A cysteine on a surface loop, the first of a copper-binding pair, is the signature residue of this target, the copper chaperone CopZ.

Target sequence: MAQETLTVKGMSCGHCVSSVEGSVGELSGVESVKVALDKGQVEVSYNENELNLGKIKEVIEDQGYDVVS

Starting design, a 92-residue helical minibinder: PSFYERIRAMRERLLRSRRFMEFIYRAKLEARRLGIEDDHEIAEFVLRRMYEYRDRVEDEEVRRIVREILREAEEDETLIHVAIRVAVREYR

Modelled complex:
């Protein structure tokens, strides 16, 4: 299991939390996902043998956010 | 289908109709003229305009799309909010 904290710009409301947690959490290999809206961060634990960080970033960016780390 | 797949599918449906996207873009410009500049608030404004005008839109293609979107919003407003916000950002 890998654990990453991503800095994400463009998240400002409850819909952002729901969409990121929902879309990332549904990916096969994700154990947990948590959006810290006040910090602009997405905390994710995932199985790196099933899923790479790039896919997680892609899913977030496809929803109109900018992953800066 | 997953939530992510539903967002992507909805976004593609919205962007496929130029006449619908022009309706949405005009609503976005109206929001900005009223001082609404936040992308998330613009998406909410656009959604409210769709509810207000769903039966008053003269363009049959746009009216059909608006009605379909509002029907889906009753089931999952987050899905529709995100899809509209992304579509508005990408269209001009």
């Amino acid at each position: 299991m890998a654990q990453e904290t991503l800095t994400v710009k463009g998240m400002s409301c409850g819909h952002c939390v729901s969409s990121v947690e929902g879309s990332v959490g549904e990916l096969s290999g994700v154990e947990s996902v948590k959006v810290a809206l006040d910090k602009g961060q997405v905390e994710v634990s995932y199985n790196e043998n099933e899923l790479n960080l790039g896919k997680i970033k892609e899913v977030i960016e496809d929803q109109g956010y900018d992953v800066v780390s | 289908p997953s939530f992510y797949e539903r967002i992507r599918a909805m976004r593609e449906r919205l962007l496929r109709s130029r006449r619908f996207m022009e309706f949405i873009y005009r609503a976005k410009l109206e929001a900005r003229r009223l001082g609404i500049e936040d992308d998330h608030e613009i998406a909410e404004f656009v959604l409210r305009r769709m509810y207000e005008y769903r039966d008053r839109v003269e363009d049959e293609e746009v009216r059909r799309i608006v009605r379909e979107i509002l029907r889906e919003a009753e089931e999952d407003e987050t899905l529709i909010h995100v899809a509209i916000r992304v579509a508005v950002r990408e269209y001009r």

Every structure and every verdict on binding here comes from computation, with no experiment behind it. Each mutant is made from the running best and compared with it, and all edits are in the binder. The first running best is the starting design, which has no reliably predicted placement on CopZ.

## Mutant 1

Q: What does V82N, which puts a polar amide into helix 5, do for the binder?

A: Computed binding stays about level. Asparagine offers hydrogen bonds that valine cannot, but neither version settles into a clear position on the target. Val82 stays.

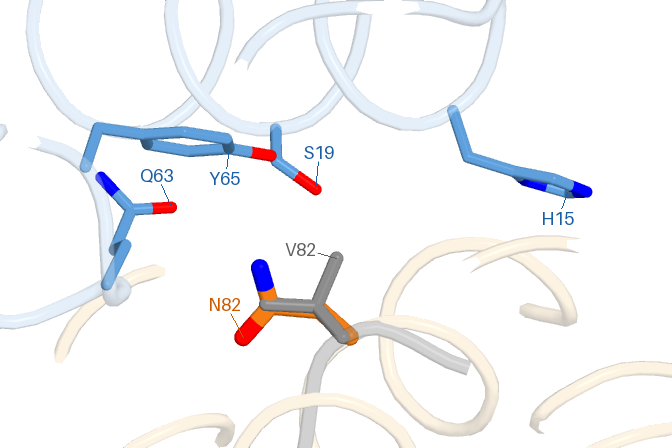
V82N is shown with the old side chain in gray, the new one in orange, and target residues His15, Ser19, Gln63 and Tyr65 in blue. These views use one predicted model apiece and draw its polar contacts as dashes; the text counts only contacts that most of the models share.

## Mutant 2

Q: How does V86M, a longer hydrophobic side chain in helix 5, fare?

A: It is predicted to be tolerated, with no real gain. The flexible Met86 rests against the target's Gln63, whereas the starting design has no dependable contacts. That touch does not lift the design, and Val86 remains.

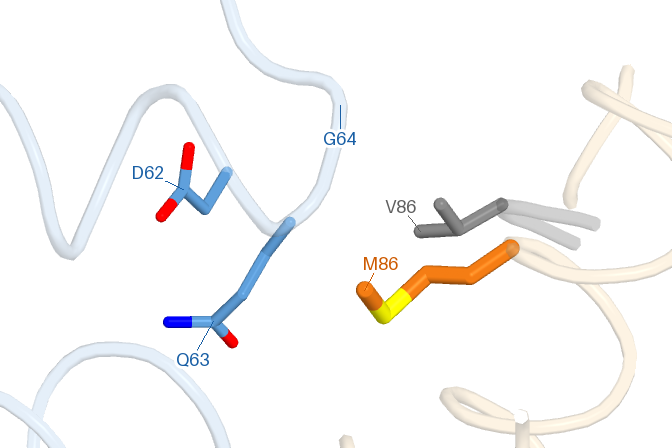
V86M is shown beside target residues Asp62, Gln63 and Gly64.

## Mutant 3

Q: What follows from H40A+E58S, which shortens side chains in helix 3 and a loop?

A: The predicted effect is neutral. The binder gives up an imidazole ring and a negative charge, and its placement is as uncertain as before. Neither edit is kept.

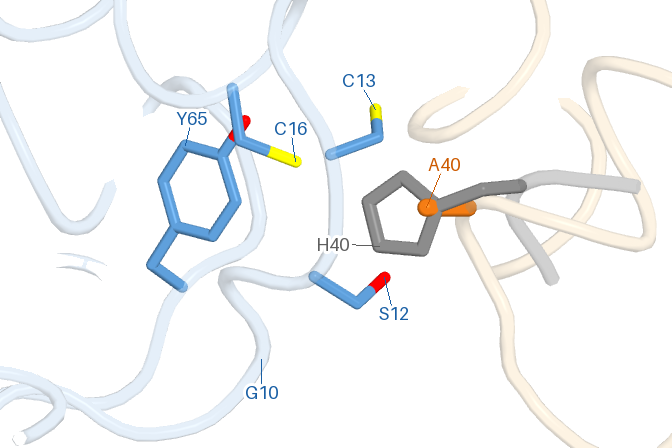
H40A appears with target residues Gly10, Ser12, Cys13, Cys16 and Tyr65.

## Mutant 4

Q: What about F3Q+R89S, in helices 1 and 5?

A: Predicted binding is essentially unchanged. Neutral polar groups replace an aromatic ring and a positive charge, but with no defined interface on either side of the comparison, this says little about either position. The pair is set aside.

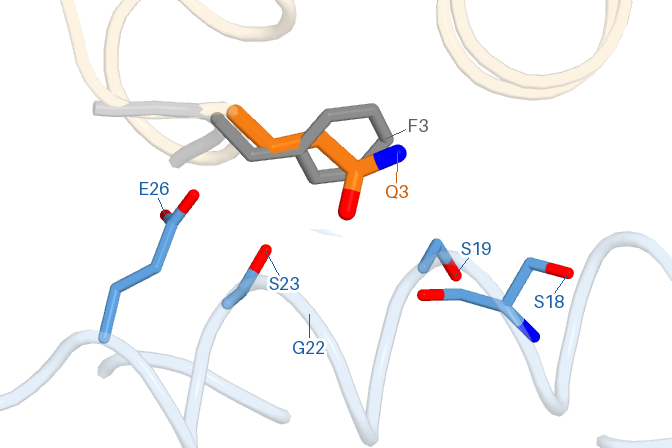
F3Q is drawn near the target's Ser19, Gly22, Ser23 and Glu26.

## Mutant 5

Q: Where does R8K+E77I leave the design?

A: Computed binding hardly moves. Lys8 preserves the charge in helix 1, while Ile77 swaps an acid in helix 5 for a branched hydrocarbon. No clear binding mode emerges, and the starting design remains the running best.

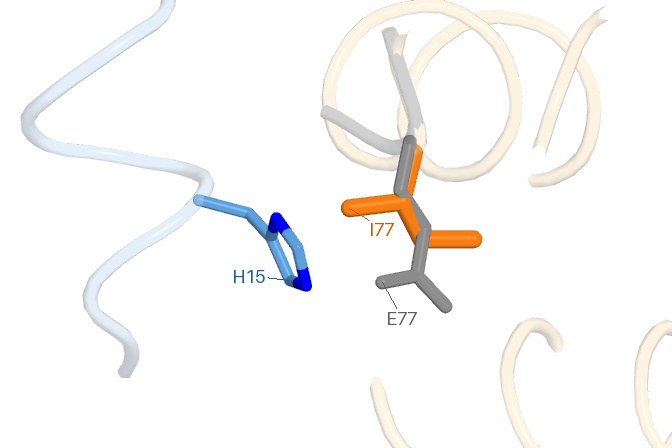
E77I is shown with the target's His15.

## Mutant 6

Q: What is the effect of F3M+E44L, in helices 1 and 3?

A: The pair is expected to hurt and is dropped. A flexible chain replaces the ring at position 3, and leucine removes a charge at position 44. Neither design docks convincingly, so contacts cannot explain the decline.

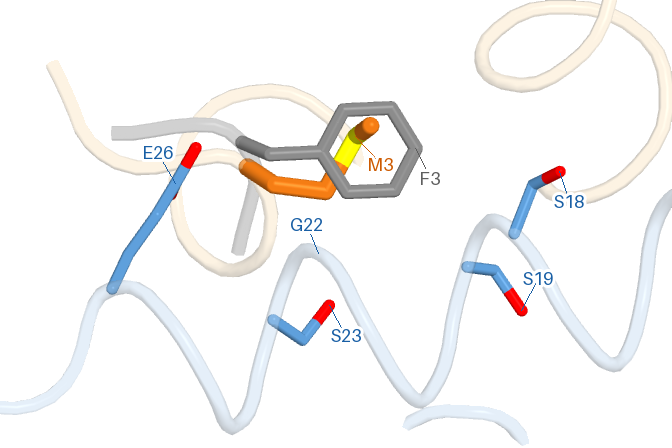
F3M appears alongside target residues Ser19, Gly22, Ser23 and Glu26.

## Mutant 7

Q: How does the binder respond to Y4F+R11L, which makes helix 1 less polar?

A: Predicted binding is weaker. The edits remove a hydroxyl and a guanidinium group, both able to form hydrogen bonds, though no trustworthy placement exists to show their partners. Tyr4 and Arg11 stay.

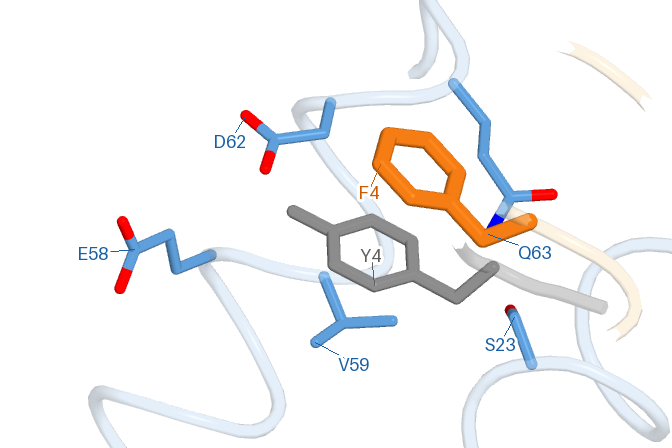
Y4F is drawn with the target's Ser23, Val59, Asp62 and Gln63.

## Mutant 8

Q: What happens when F3N+Y4R exchanges neighboring rings in helix 1 for polar side chains?

A: Computed binding goes down, and the mutant is discarded. Losing aromatic surface may be the reason, but the complex is ill defined before and after, and the two edits cannot be separated.

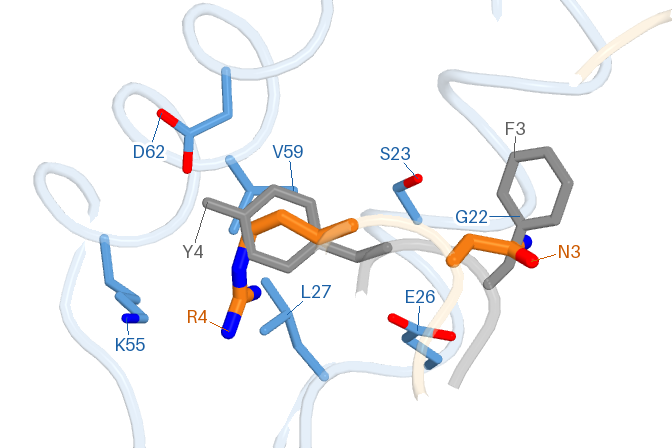
F3N+Y4R is shown among target residues Gly22, Ser23, Glu26, Val59 and Asp62.

## Mutant 9

Q: What does Y4F do on its own?

A: Its predicted effect is negative. Only the hydroxyl of the binder's Tyr4 is removed, which suggests that this group is useful, even though neither design has a firm placement that would reveal why. The edit is not kept.

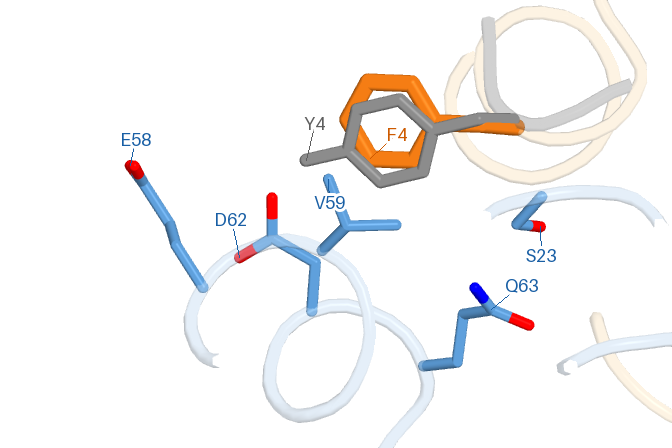
Y4F appears near target residues Ser23, Glu58, Val59, Asp62 and Gln63.

## Mutant 10

Q: What comes of F3R+H81T, in helices 1 and 5?

A: The combination is predicted to be damaging. A long cationic chain and a small alcohol each replace a ring. With the binder's position still unresolved, no contact accounts for the result, and the running best is unchanged.

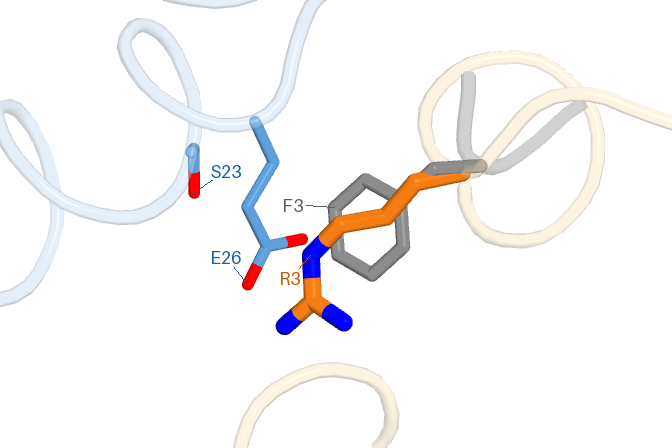
F3R is shown with the target's Ser23 and Glu26, with the old binder overlaid on the new pose.

## Mutant 11

Q: How does F3Y, which adds a hydroxyl to a ring in helix 1, turn out?

A: Computed binding goes up. Where Phe3 has no settled location, Tyr3 lies against the target's Ser19 and Gly22, and a backbone hydrogen bond links it to the target's Glu26. Small residues on a helix leave room for a flat ring, and tyrosine plausibly suits this partly polar patch better than phenylalanine. The hydroxyl itself shows no specific partner at this stage. This mutant becomes the running best.

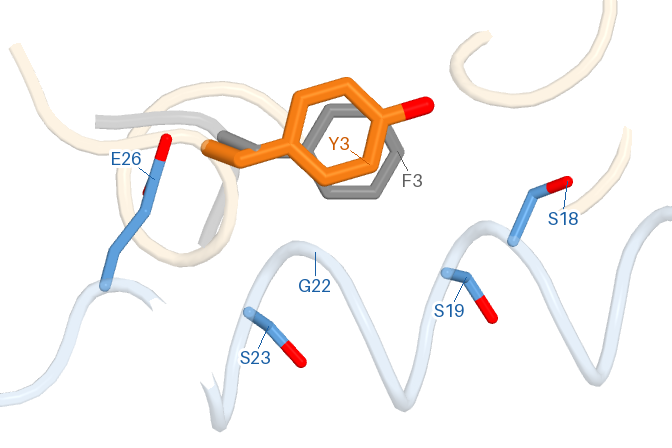
F3Y is drawn with target residues Ser18, Ser19, Gly22, Ser23 and Glu26.

## Mutant 12

Q: What does I7F+H40S bring, with a larger residue in helix 1 and a smaller one in helix 3?

A: Predicted binding is much stronger, and both edits are carried forward. Ile7 only grazes the target's Ser19 and Gln63, whereas Phe7 presses against its Asp62 and Gln63. Like His40, Ser40 hydrogen-bonds to the target's Ser12 and touches Cys13, although the histidine's bond to the Gly10 backbone is gone.

Elsewhere, the binder's Asp38 gains a hydrogen bond to the target's Ser12, and its His81 and Val82 meet the target's Cys13 and Gln63, respectively. The binder's Arg85 loses hydrogen bonds to the target's Tyr65 and Gln63 backbone. The ring may fill a gap while the serine lets the cysteine loop sit closer, but neither edit can take the credit alone.

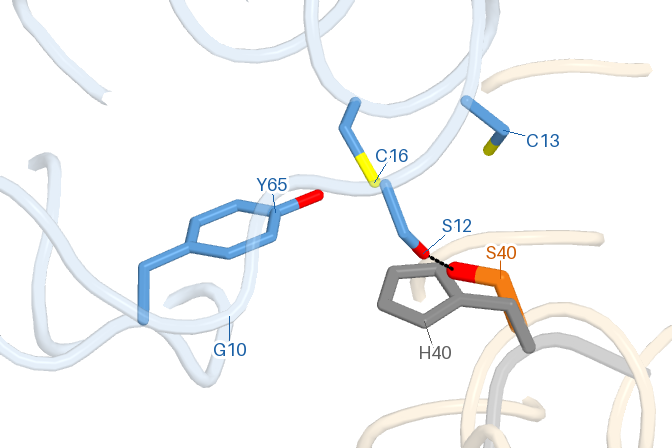
H40S appears beside the target's Gly10, Ser12, Cys13, Cys16 and Tyr65.

## Mutant 13

Q: What is the result of R13L+E77P, in helices 1 and 5?

A: The pair is expected to help, and it joins the running best. Binder position 13 makes no lasting contact as either arginine or leucine, and Pro77 merely brushes the target's His15, on which Glu77 leans. The gains lie elsewhere: the binder's Tyr3 now hydrogen-bonds to the target's Ser19, and its Val82 touches the same serine. Proline near the start of helix 5 might adjust how that helix sits, but contacts at the edited positions do not explain the gain.

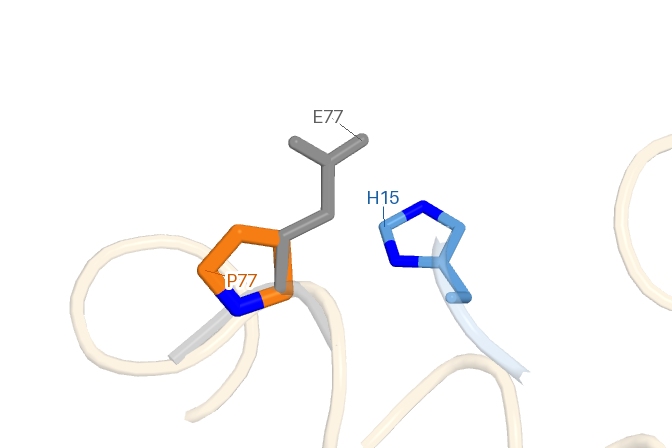
E77P is drawn next to the target's His15.

## Mutant 14

Q: How does D38Y+V86H, which puts rings into a loop and helix 5, compare?

A: Computed binding goes down sharply. Asp38 hydrogen-bonds to the target's Ser12, while Tyr38 finds no stable partner. His86 still meets the target's Gln63, as valine does. Farther off, the binder's Tyr3 loses its hydrogen bond to the target's Ser19, and its Tyr4 parts from the target's Ser23. Added bulk may shift the whole binder, and both edits are rejected.

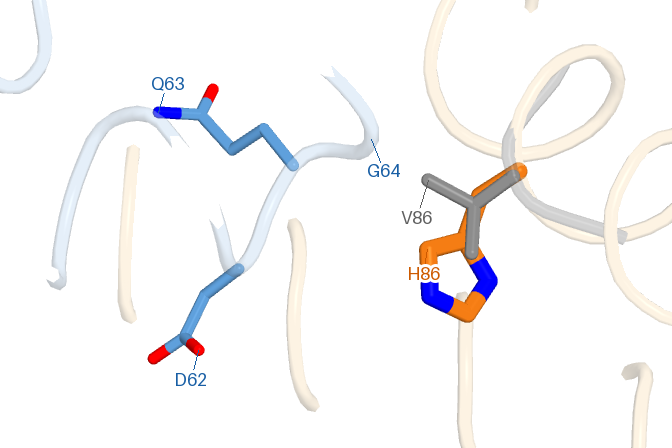
V86H is shown with target residues Asp62, Gln63 and Gly64.

## Mutant 15

Q: What happens with Y3L+Y4F, two hydrophobic replacements in helix 1?

A: The predicted effect is strongly negative. In the running best, Tyr3 hydrogen-bonds to the target's Ser19 and covers Ser19 and Ser23. Tyr4 hydrogen-bonds to the target's Asp62 and lies across Ser23, Val59 and Asp62, and both tyrosines make backbone hydrogen bonds with the target's Glu26. The mutant can no longer be placed reliably, suggesting that hydrophobicity alone is insufficient here, in line with Y4F by itself. Both tyrosines stay.

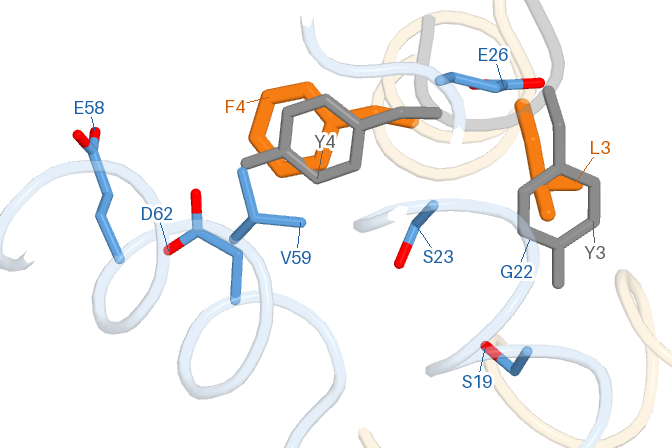
Y3L+Y4F appears with the target's Ser19, Ser23, Glu26, Val59 and Asp62.

## Mutant 16

Q: What does R11W+R89E do by replacing arginines in helices 1 and 5?

A: It is predicted to be severely damaging. Arg11 hydrogen-bonds to the backbone of the target's Asp62. Arg89 rests on the target's Gly64, bonds to its backbone and forms a salt bridge with Asp66. The mutant loses any clear binding mode. Glu89 would probably repel that aspartate, and tryptophan may not reproduce arginine's reach, but their shares of the loss are unknown. The arginines are retained.

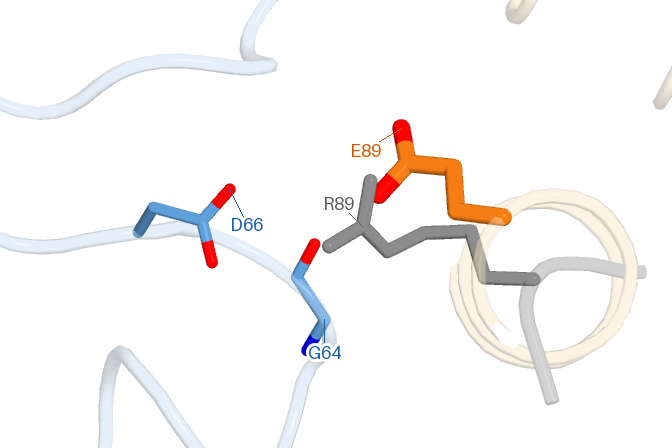
R89E is shown near the target's Gly64 and Asp66, with the mutant overlaid on the earlier design's pose.

## Mutant 17

Q: How does Y3K, a positive charge early in helix 1, play out?

A: Predicted binding is far weaker. Lys3 keeps the backbone hydrogen bond with the target's Glu26 but loses the tyrosine's hydrogen bond to Ser19 and its packing against Ser19 and Ser23. The binder's Val82 also leaves the target's Ser19. This single edit points to the phenol side chain as important, with no salt bridge forming to compensate for it. Tyr3 is kept.

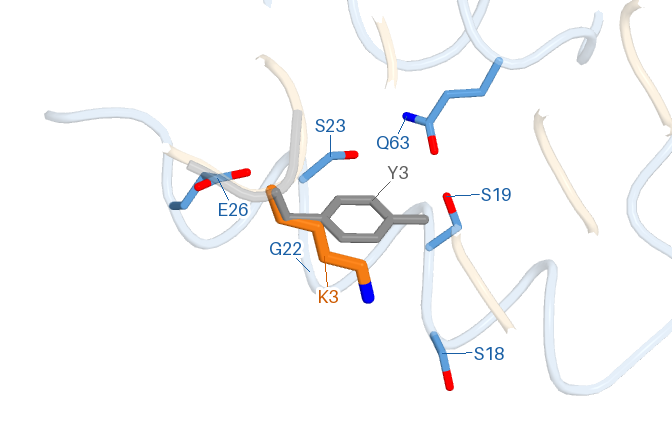
Y3K is drawn among target residues Ser19, Gly22, Ser23, Glu26 and Gln63.

## Mutant 18

Q: What about R11Q+V86L, which keeps a helix 1 position polar and a helix 5 position hydrophobic?

A: It is expected to hurt a great deal. The shorter Gln11 lacks arginine's hydrogen bond to the backbone of the target's Asp62 and makes no persistent contact. Leu86 stays against the target's Gln63, but the binder's Val82 comes off that residue, and its Phe7 comes off the target's Asp62. Lost reach, crowding by leucine or both could be responsible. Neither edit is adopted.

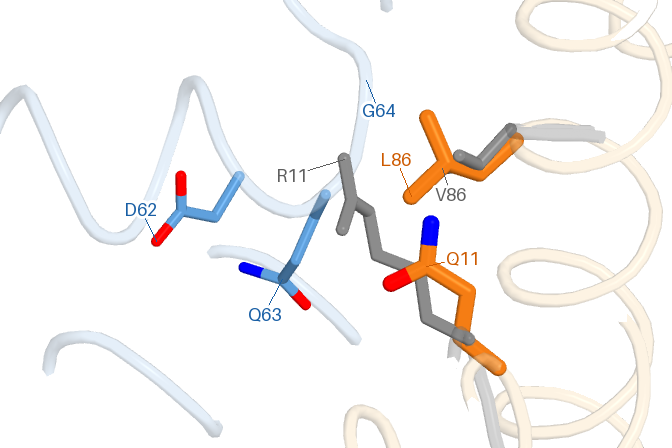
R11Q+V86L appears beside the target's Asp62, Gln63 and Gly64.

## Mutant 19

Q: Where does S40Y+R85V, in helices 3 and 5, take the design?

A: Computed binding goes down steeply. Ser40 hydrogen-bonds to the target's Ser12 and touches Cys13, while Arg85 bonds to the backbones of the target's Gly10 and Gly64 and lies against Tyr65. With both replaced, the binder has no dependable placement. Tyrosine may be too bulky beside the cysteine loop, and a valine side chain cannot donate hydrogen bonds. The running best stands.

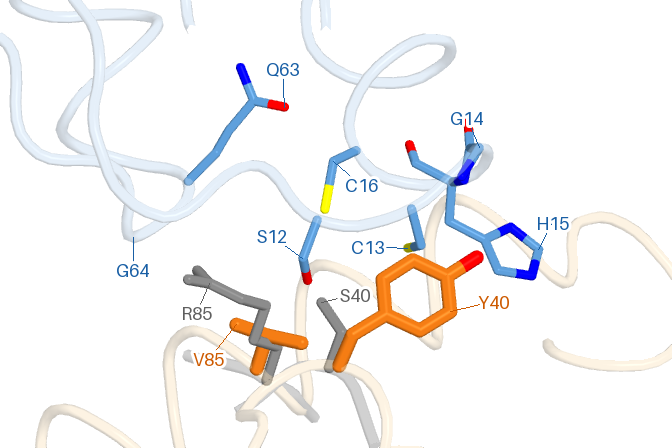
S40Y+R85V is shown with the target's Ser12, Cys13, Cys16, Gln63 and Gly64, with the mutant overlaid on the earlier design's pose.

## What CopZ wants from a binder

The overall best is mutant 13, which carries F3Y+I7F+R13L+H40S+E77P. It has a confidently modelled interface and much stronger predicted binding than the starting design.

Final sequence: PSYYERFRAMRELLLRSRRFMEFIYRAKLEARRLGIEDDSEIAEFVLRRMYEYRDRVEDEEVRRIVREILREAEEDPTLIHVAIRVAVREYR

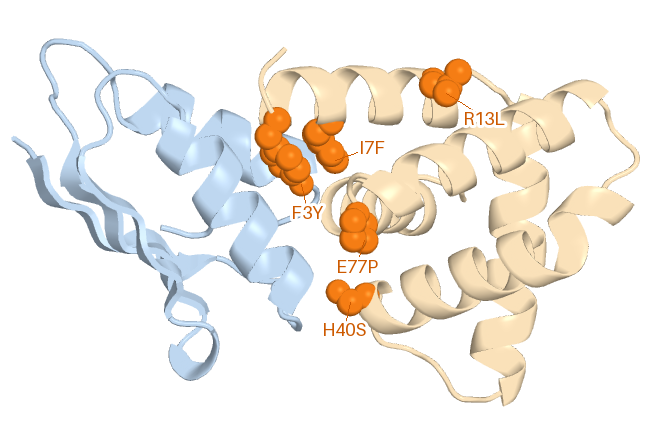
The whole final complex is shown with the target in pale blue, the binder in pale orange and the side chains that differ from the start as orange spheres.

The predictions favor an aromatic face on binder helix 1, laid against the target's helices. Positions 3 and 4 do best with tyrosine, which combines a ring for packing with hydrogen bonding to the target's Ser19 and Asp62, respectively. These preferences have the firmest support, because single edits isolate them. The binder's Phe7 and Arg11 extend that face around the target's Asp62 and Gln63, while its Ser2 bonds to the target's Glu26.

At the target's Ser12 and Cys13, the favored design uses short polar side chains, Asp38 and Ser40. Along binder helix 5, Thr78 hydrogen-bonds to the target's His15, His81 sits against the target's Cys13 and His15, and the compact Val82 and Val86 meet the target's Gln63. Long, positively charged donors at binder positions 85 and 89 reach the target's loop backbone, with Arg89 also pairing with its Asp66.

The predictions argue against replacing either tyrosine. On the less direct evidence of paired edits, they also disfavor bulky rings at binder positions 38 and 40, larger residues at 86 once the interface has formed, and giving up the arginines at 11, 85 and 89.